Engineer: The target is a phosphotransferase enzyme family protein from Thermomonospora echinospora, possibly a single domain of it: MSIPSDPLTERERQAVLLAHDVHDHLLHWLTRHGVACPLVVSPFVDATGQPSVLLRLNSPAARTLLRALTLPAPPSNPRNVQRRDSF

The starting nanobody, numbered sequentially along its chain, is: QVQLQESGGGVVGPGGSLRLACAFSGRIPSRFGIAWFRQTPGEERDFVAAISLSDGGTSYGDFVEGRFTITRDNAKNTVNLQMNFLKPEDTADYYCAAGIILNGRPYFLYWGQGTQVTVSS

This is the structural model for those sequences.
Amino acid sequence: MSIPSDPLTERERQAVLLAHDVHDHLLHWLTRHGVACPLVVSPFVDATGQPSVLLRLNSPAARTLLRALTLPAPPSNPRNVQRRDSF
Amino acid sequence: QVQLQESGGGVVGPGGSLRLACAFSGRIPSRFGIAWFRQTPGEERDFVAAISLSDGGTSYGDFVEGRFTITRDNAKNTVNLQMNFLKPEDTADYYCAAGIILNGRPYFLYWGQGTQVTVSS
């Protein structure tokens, strides 16, 4: 097990926590869509000092993301109904 | 904001026992684990033991050889390291750390200040 000798900076800690949250949520989302992915979310601090992440997706996961980003918005529900009457 | 504070270090003779405690202030999510490390001057930190806050699973460094036991006291927000049959080689600064697993590897995000254990003949 590789153990760092120095503590993380605050920005590095923020990046790790962000990466963990992204990994957790994205993995659950992919699982709900039936997609297996050896998901990697790599934390880093960019050149401007901001916490950042890199995502590695396999092809099925990337296609699932693309479909979600390009789907039409669902039809809006009529106001004041929990169920639609037949028109 | 997580703060960790070690206590329980001291001086004992060979074969003696000490019990270290790692107290947390602030909320630590259950996805974290608590680990103990030790360090001698000029060397890298060595892994001693870890416990998962979610399922209580434990692990130990090879040099422990069954002599140490890590436990959690949920009521007191502490993790304890019982150290038995201490040897001069166990002399070190002992640190606790809180960490998470990301991409299959541990990241230790918060560290205590350390407590000295000295085993002298």

Analyst: Every structure and outcome here is a model's prediction, not a measurement.

Engineer: In the binder's CDR3, N103 lies against target V40 and hydrogen-bonds to the backbone of V41. Does N103Q tighten or loosen the modelled complex?

Analyst: It loosens it. Glutamine keeps the hydrogen bond and adds packing against target H23 and V41, so the contacts don't explain the loss. The shorter amide may reach this strand with less strain.

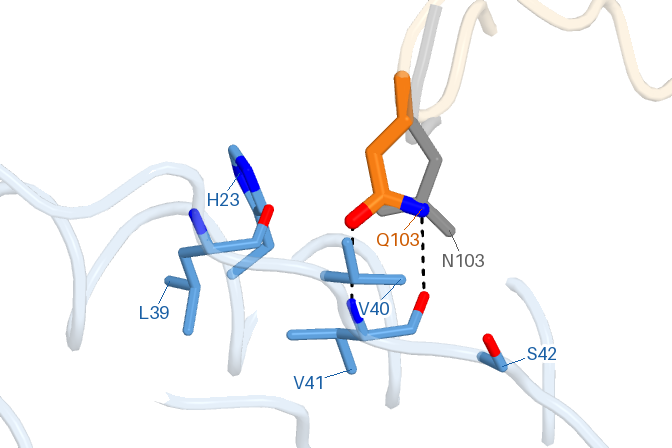
N103Q near target H23 and L39 through S42, with the old side chain gray, the new one orange and target residues blue. Throughout, dashed lines are the polar contacts of just the one model drawn; a bond that most other predictions lack is treated as absent in the text.

Engineer: CDR3's L109 rests on target R13, V16 and L17, and its backbone hydrogen-bonds to R13. True or false: L109W would boost predicted affinity.

Analyst: False, it goes down, and the model finds no reliable pose. Tryptophan's double ring may be too bulky for this patch of helix.

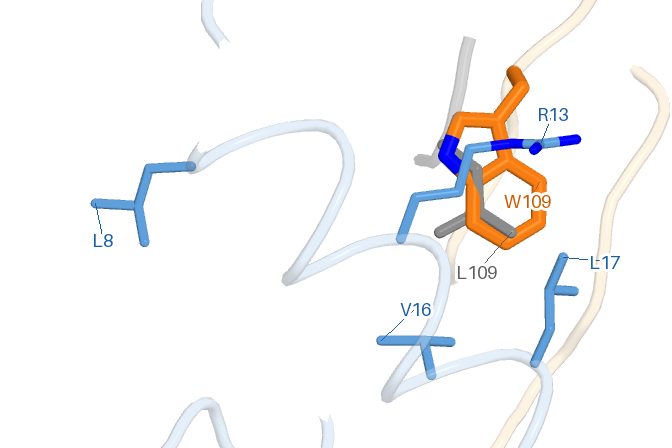
L109W with target L8, R13, V16 and L17.

Engineer: Back to N103, with its hold on target V40 and V41. After N103M, is the binder predicted to attach better?

Analyst: No, less well, and its placement becomes uncertain. Methionine has no amide to offer the strand's backbone. Since glutamine also loses, both length and polarity probably matter.

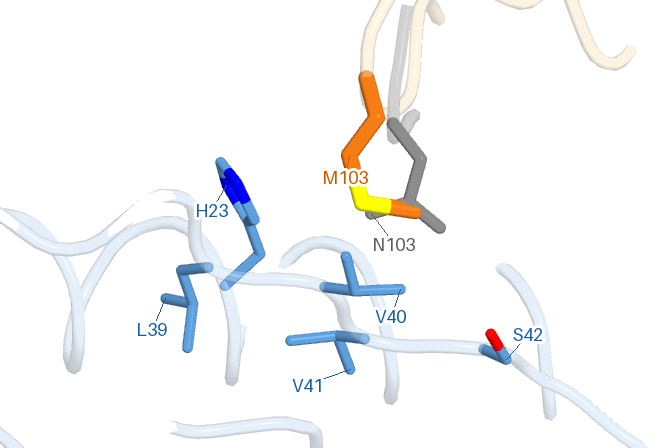
N103M beside target H23 and L39 through S42.

Engineer: In CDR1, R31 forms a salt bridge with target D21, and packs against and hydrogen-bonds to H20. In CDR3, I101 grazes target H20 and Y107 leans on V16. What is the expected effect of R31W+I101E+Y107H?

Analyst: Much weaker binding is expected, with no dependable pose. Removing the arginine while adding a glutamate could suit the acidic D21 poorly, but these substitutions can't be judged separately.

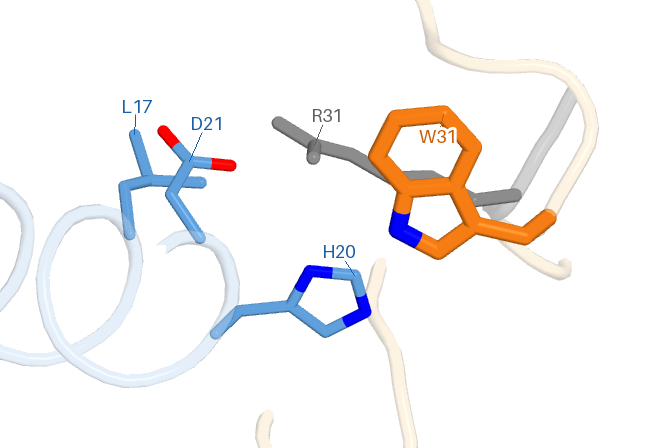
R31W with target L17, H20 and D21, the variant overlaid on the earlier design's pose.

Engineer: CDR3's L102 sits among target A19, H23 and P43, while I101 only brushes H20. Does I101V+L102Y gain or lose predicted affinity?

Analyst: It loses heavily, and the model can't settle on a complex. Tyrosine may crowd the space between the target's helix and strand, though the valine could contribute too.

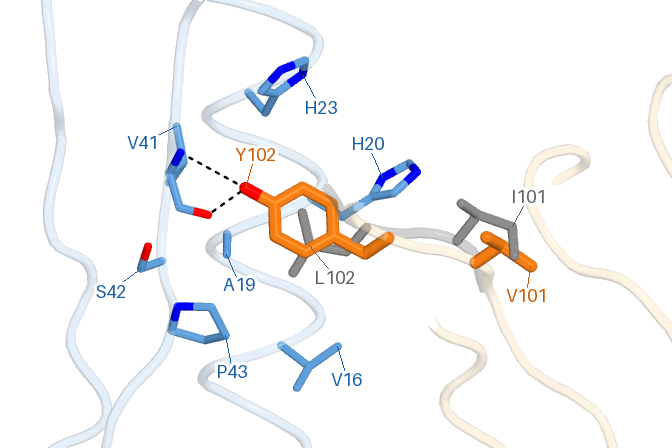
I101V+L102Y with target residues including A19, H20, H23 and P43.

Engineer: Also in CDR3, P106 just reaches target M1, and Y110 lies against R13. Would P106H+Y110L be expected to outcompete the baseline, our best design so far?

Analyst: No, it would plausibly lose, and its pose is unreliable. An aromatic face may suit arginine's flat, charged end better than leucine does, but the histidine confounds that reading.

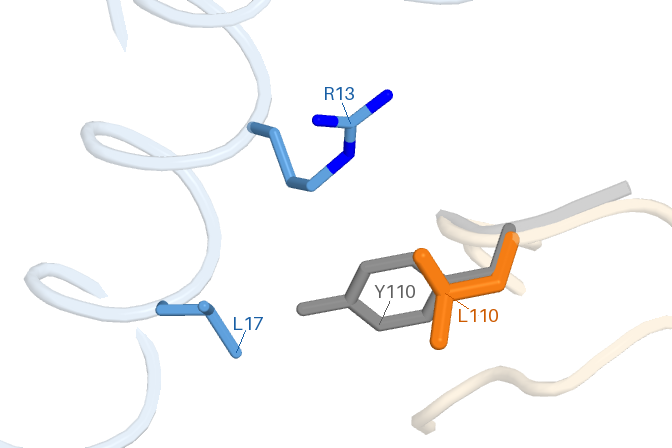
Y110L beside target R13 and L17.

Engineer: I28 and P29 in CDR1 and D55 in CDR2 have no lasting contact with the target. Does I28L+P29H+D55N tighten or loosen the modelled complex?

Analyst: Neither, it stays about the same. The replacements also stay clear of the target, which probably explains the tolerance. The baseline stands.

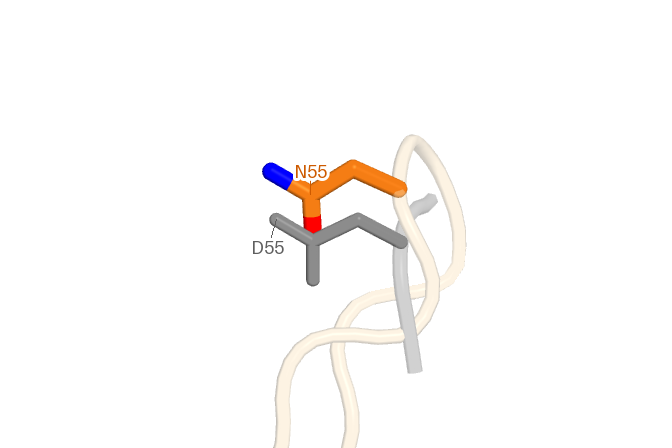
D55N, with no target residue near enough to draw.

Engineer: Take binder P106, with its light touch on target M1. True or false: P106M alone would raise predicted affinity.

Analyst: False, it stays roughly level. Methionine makes no consistent contact, so the proline's touch seems to count for little here. The starting design remains the baseline.

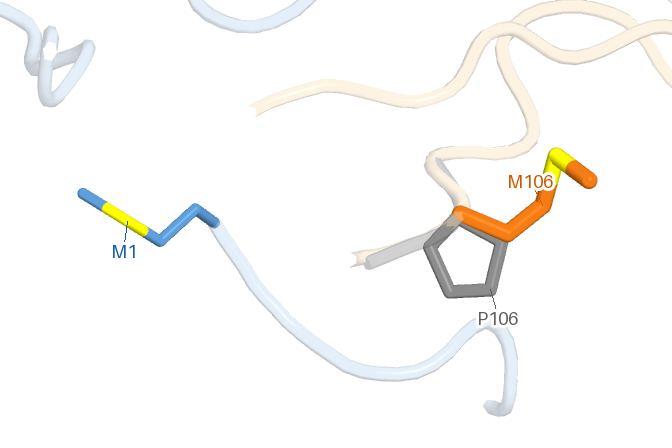
P106M near target M1.

Engineer: CDR3's F108 packs against target I3, and L109 covers R13, V16 and L17. Is the binder predicted to attach better after F108L+L109F?

Analyst: Yes, better, and this becomes the baseline. L108 still meets target I3, while F109 keeps the leucine's contacts, including the backbone hydrogen bond, and extends to L8. Binder E44 also picks up target S2. A single ring may fill this patch without tryptophan's bulk, though the smaller neighbor at 108 could matter as much.

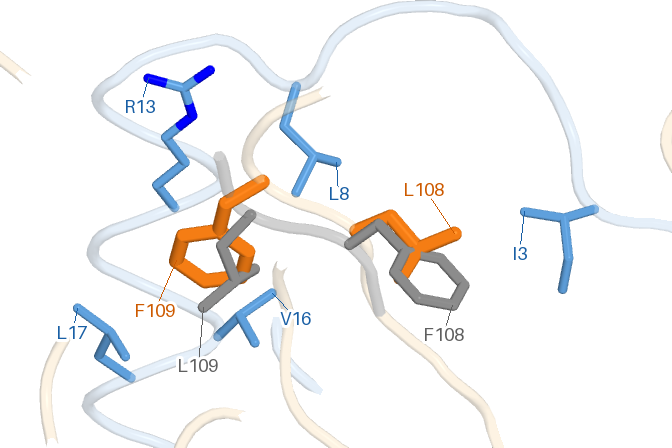
F108L+L109F with target I3, L8, R13, V16 and L17.

Engineer: CDR3's I100 rests on target V16 and H20, and Y107 now touches V16 and P43. What effect is expected from I100A+Y107N?

Analyst: It is expected to diminish binding sharply, leaving no trustworthy pose. Both side chains shrink, which probably strips much of the nonpolar cover from target V16.

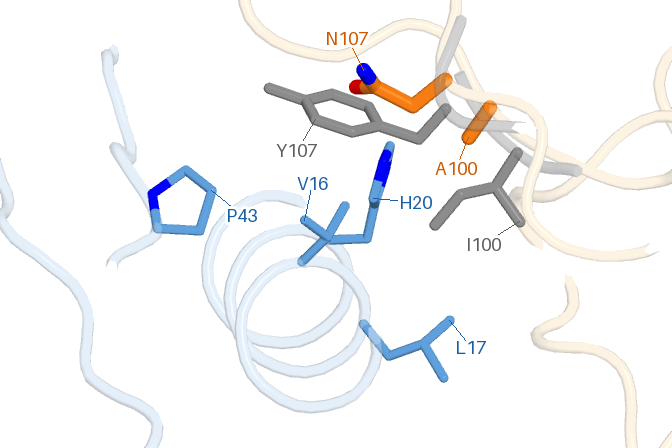
I100A+Y107N with target V16, L17, H20 and P43.

Engineer: With binder Y107 again starting against target V16 and P43, does Y107F gain or lose predicted affinity?

Analyst: It loses a great deal, and the model can't place the binder with confidence. Only the hydroxyl is gone, so that group appears important. The tyrosine shows no hydrogen bond to the target, so the contacts don't say why.

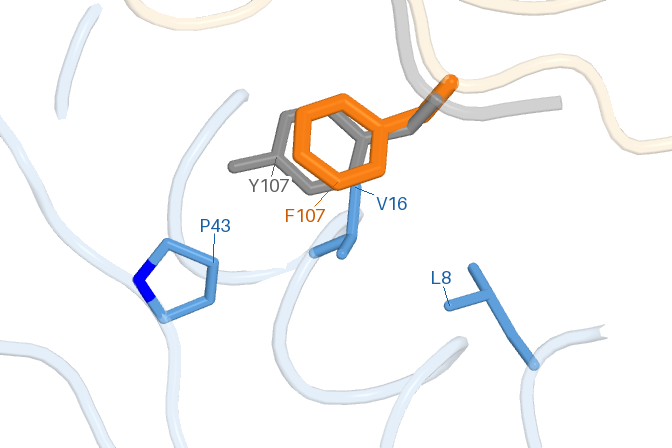
Y107F with target L8, V16 and P43.

Engineer: In CDR3, G99 has no stable target contact, P106 skims target I3, and Y110 lies on R13. Would G99Y+P106M+Y110W be expected to outcompete the baseline?

Analyst: Yes, plausibly, and all three carry forward. Yet Y99 and M106 make no regular contact, W110 only grazes target R13, and binder E44 and I100 lose their packing on target S2 and V16, respectively. The contacts don't account for the gain. Replacing a flexible glycine might steady the loop.

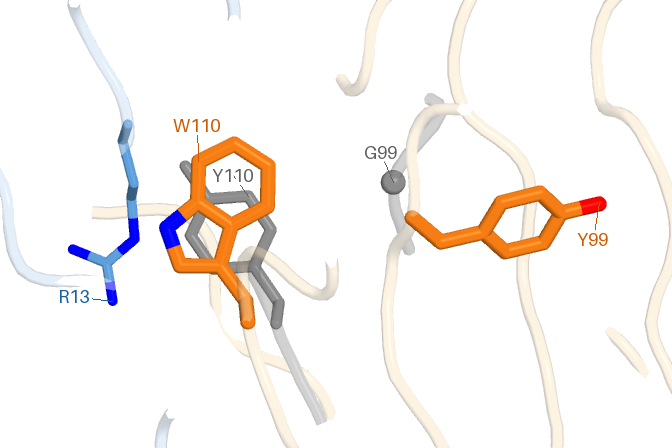
G99Y+Y110W, shown with target R13.

Engineer: CDR1's P29 has no persistent contact with the target. Does P29D tighten or loosen the modelled complex?

Analyst: It tightens it and joins the baseline. The aspartate stays off the target too, and binder R31 even loses its hydrogen bond to target H20. The benefit is presumably indirect, perhaps through loop shape or charge.

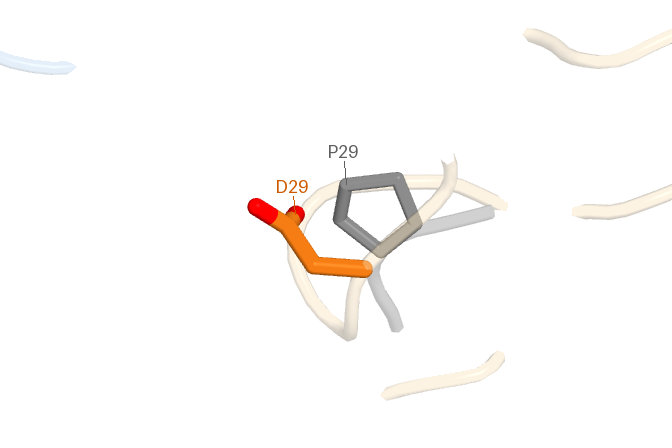
P29D, with no target residue close enough to show.

Engineer: Binder L102 still nestles among target A19, H23 and P43, and M106 makes no firm contact. True or false: L102Y+M106P would boost predicted affinity.

Analyst: False, it drops steeply, and no convincing pose emerges. Proline at 106 was tolerated earlier, and both variants with L102Y fare badly, so an oversized tyrosine is the likelier cause.

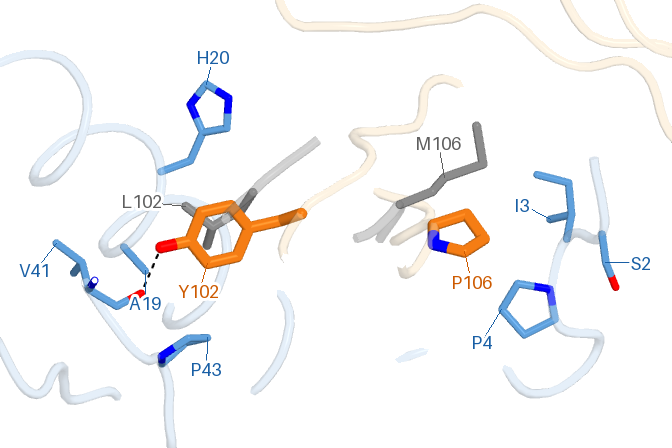
L102Y+M106P with target residues including I3, A19, H20 and P43.

Engineer: Neither G33 in CDR1 nor M106 in CDR3 holds on to the target. After G33S+M106P, is the binder predicted to attach better?

Analyst: Yes, it attaches better, making a new baseline. S33 stays off the target, while P106 lightly touches target M1, S2 and P4. Binder Y99 now packs against target M1 and L108 against P7, although binder R27 comes near the like-charged target R13. Stiffer loops may seat the target's N-terminal stretch better, but neither substitution can take sole credit.

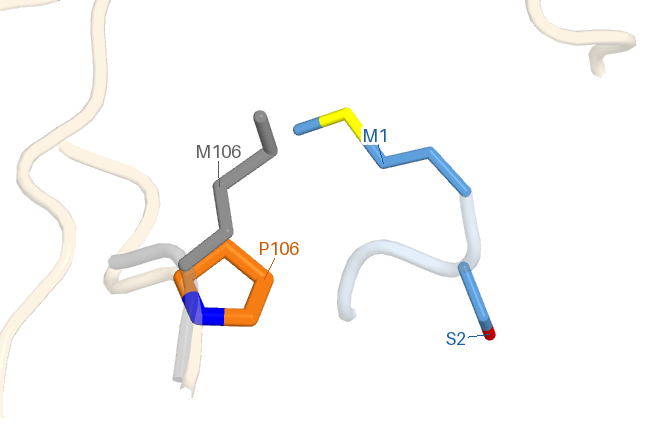
M106P beside target M1 and S2.

Engineer: Binder N103 holds target V40 and V41, F109 spans L8, R13, V16 and L17, and W110 lies on R13. What is the expected effect of N103Q+F109L+W110Y?

Analyst: Far weaker binding is expected. Q103 keeps the backbone hydrogen bond and adds packing on target H23 and V41, and Y110 still meets R13. But L109 falls short of target L8, and binder Y107 loses L8 and P43. Binder R27 also leaves target R13, evidently without making up the loss. Thinner nonpolar packing probably adds to the penalty glutamine carries alone.

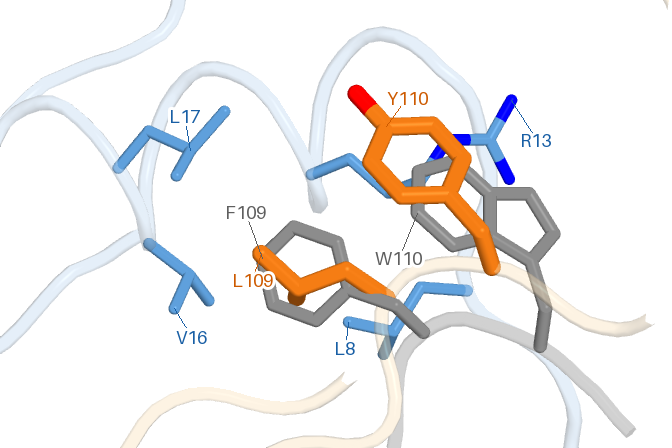
F109L+W110Y with target L8, R13, V16 and L17.

Engineer: Binder R31 pairs with target D21 and lies against H20, L102 contacts A19, H23 and P43, and N103 holds V40 and V41. Does R31F+L102K+N103Q gain or lose predicted affinity?

Analyst: It loses badly, with no credible pose. Phenylalanine can't form the salt bridge, lysine brings charge to a largely nonpolar site, and glutamine is already unfavorable alone. All may contribute.

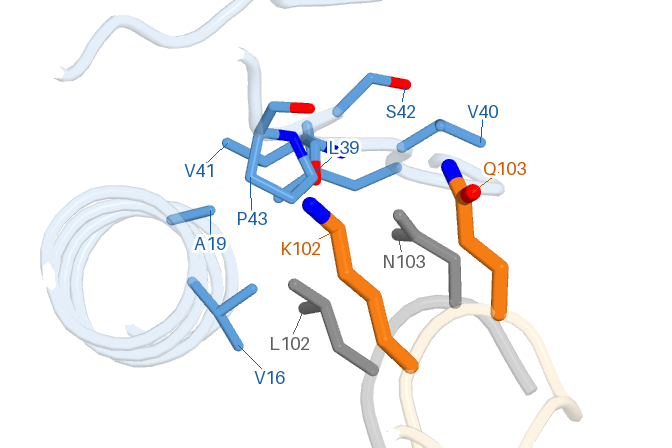
L102K+N103Q with target V16, A19 and L39 through P43, the variant overlaid on the earlier design's pose.

Engineer: Binder I101 is at the fringe of target H20, and Y107 now packs against L8, V16 and P43. Would I101L+Y107F be expected to outcompete the baseline?

Analyst: No, it would plausibly lose by a wide margin, and its position on the target is uncertain. This echoes Y107F alone, so the missing hydroxyl could be enough, leaving the leucine's role unknown.

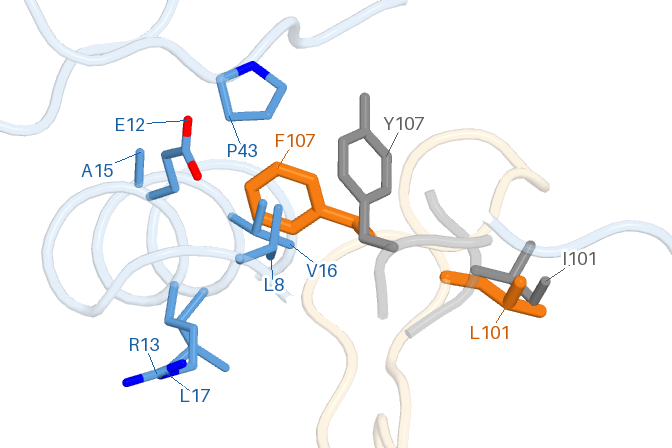
I101L+Y107F with target residues including L8, R13, V16 and P43, the variant overlaid on the earlier design's pose.

Engineer: Binder R31 has its salt bridge to target D21 and its packing on H20, which I101 also brushes. Does R31I+I101L tighten or loosen the modelled complex?

Analyst: It loosens it greatly, and no pose is dependable. Losing the salt bridge is a likely reason. Still, every variant that replaces I101 also fares badly, and neither position is changed alone.

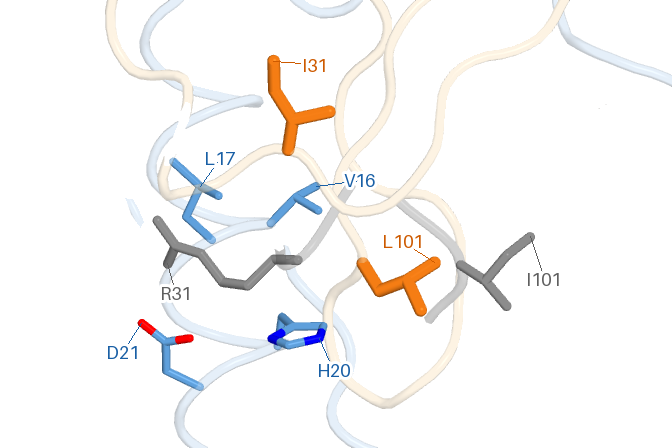
R31I+I101L with target V16, L17, H20 and D21, the variant overlaid on the earlier design's pose.

Engineer: Which design comes out best overall?

Analyst: The one carrying P29D+G33S+G99Y+F108L+L109F+Y110W. It is predicted to bind far better than the start, with a confidently modelled interface: QVQLQESGGGVVGPGGSLRLACAFSGRIDSRFSIAWFRQTPGEERDFVAAISLSDGGTSYGDFVEGRFTITRDNAKNTVNLQMNFLKPEDTADYYCAAYIILNGRPYLFWWGQGTQVTVSS

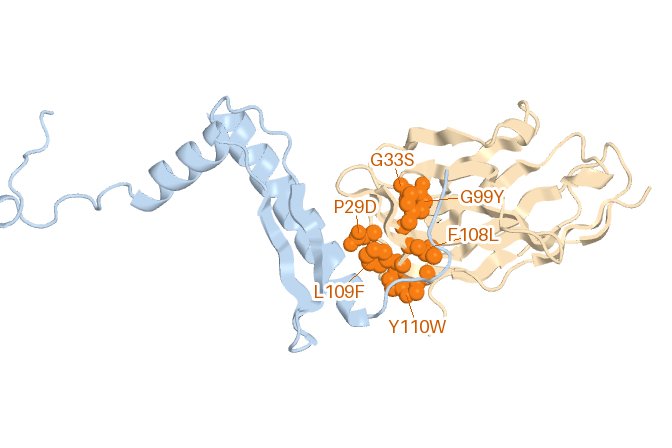
The whole final complex, with the target pale blue, the binder pale orange and side chains that differ from the start as orange spheres.

Engineer: What does this target want from a binder?

Analyst: The predictions favor broad nonpolar cover, mostly from CDR3, with polar anchors at the edges. On the target's helix, binder I100 covers V16 and H20, while F109 covers R13, V16 and L17 and reaches L8. An aromatic at binder 110 lies on target R13. Binder L102 and Y107 bridge from that helix to target P43, and the short amide of N103 bonds to the backbone of target V41.

The target's N-terminal stretch is held by binder Y99 and L108 and the framework's F37, F47 and W111, with L108 and W111 hydrogen-bonding to the backbone of target L8 and S5, respectively. From CDR1, R31 and R27 form salt bridges with target D21 and E10, respectively. Aspartate at binder 29 is favored without touching the target.

The clearest binder substitutions to avoid, each unfavorable alone, are Y107F, L109W, N103Q and N103M. On evidence from combined substitutions only, the predictions also favor keeping R31, I100 and I101, and keeping bulky rings or charge out of position 102.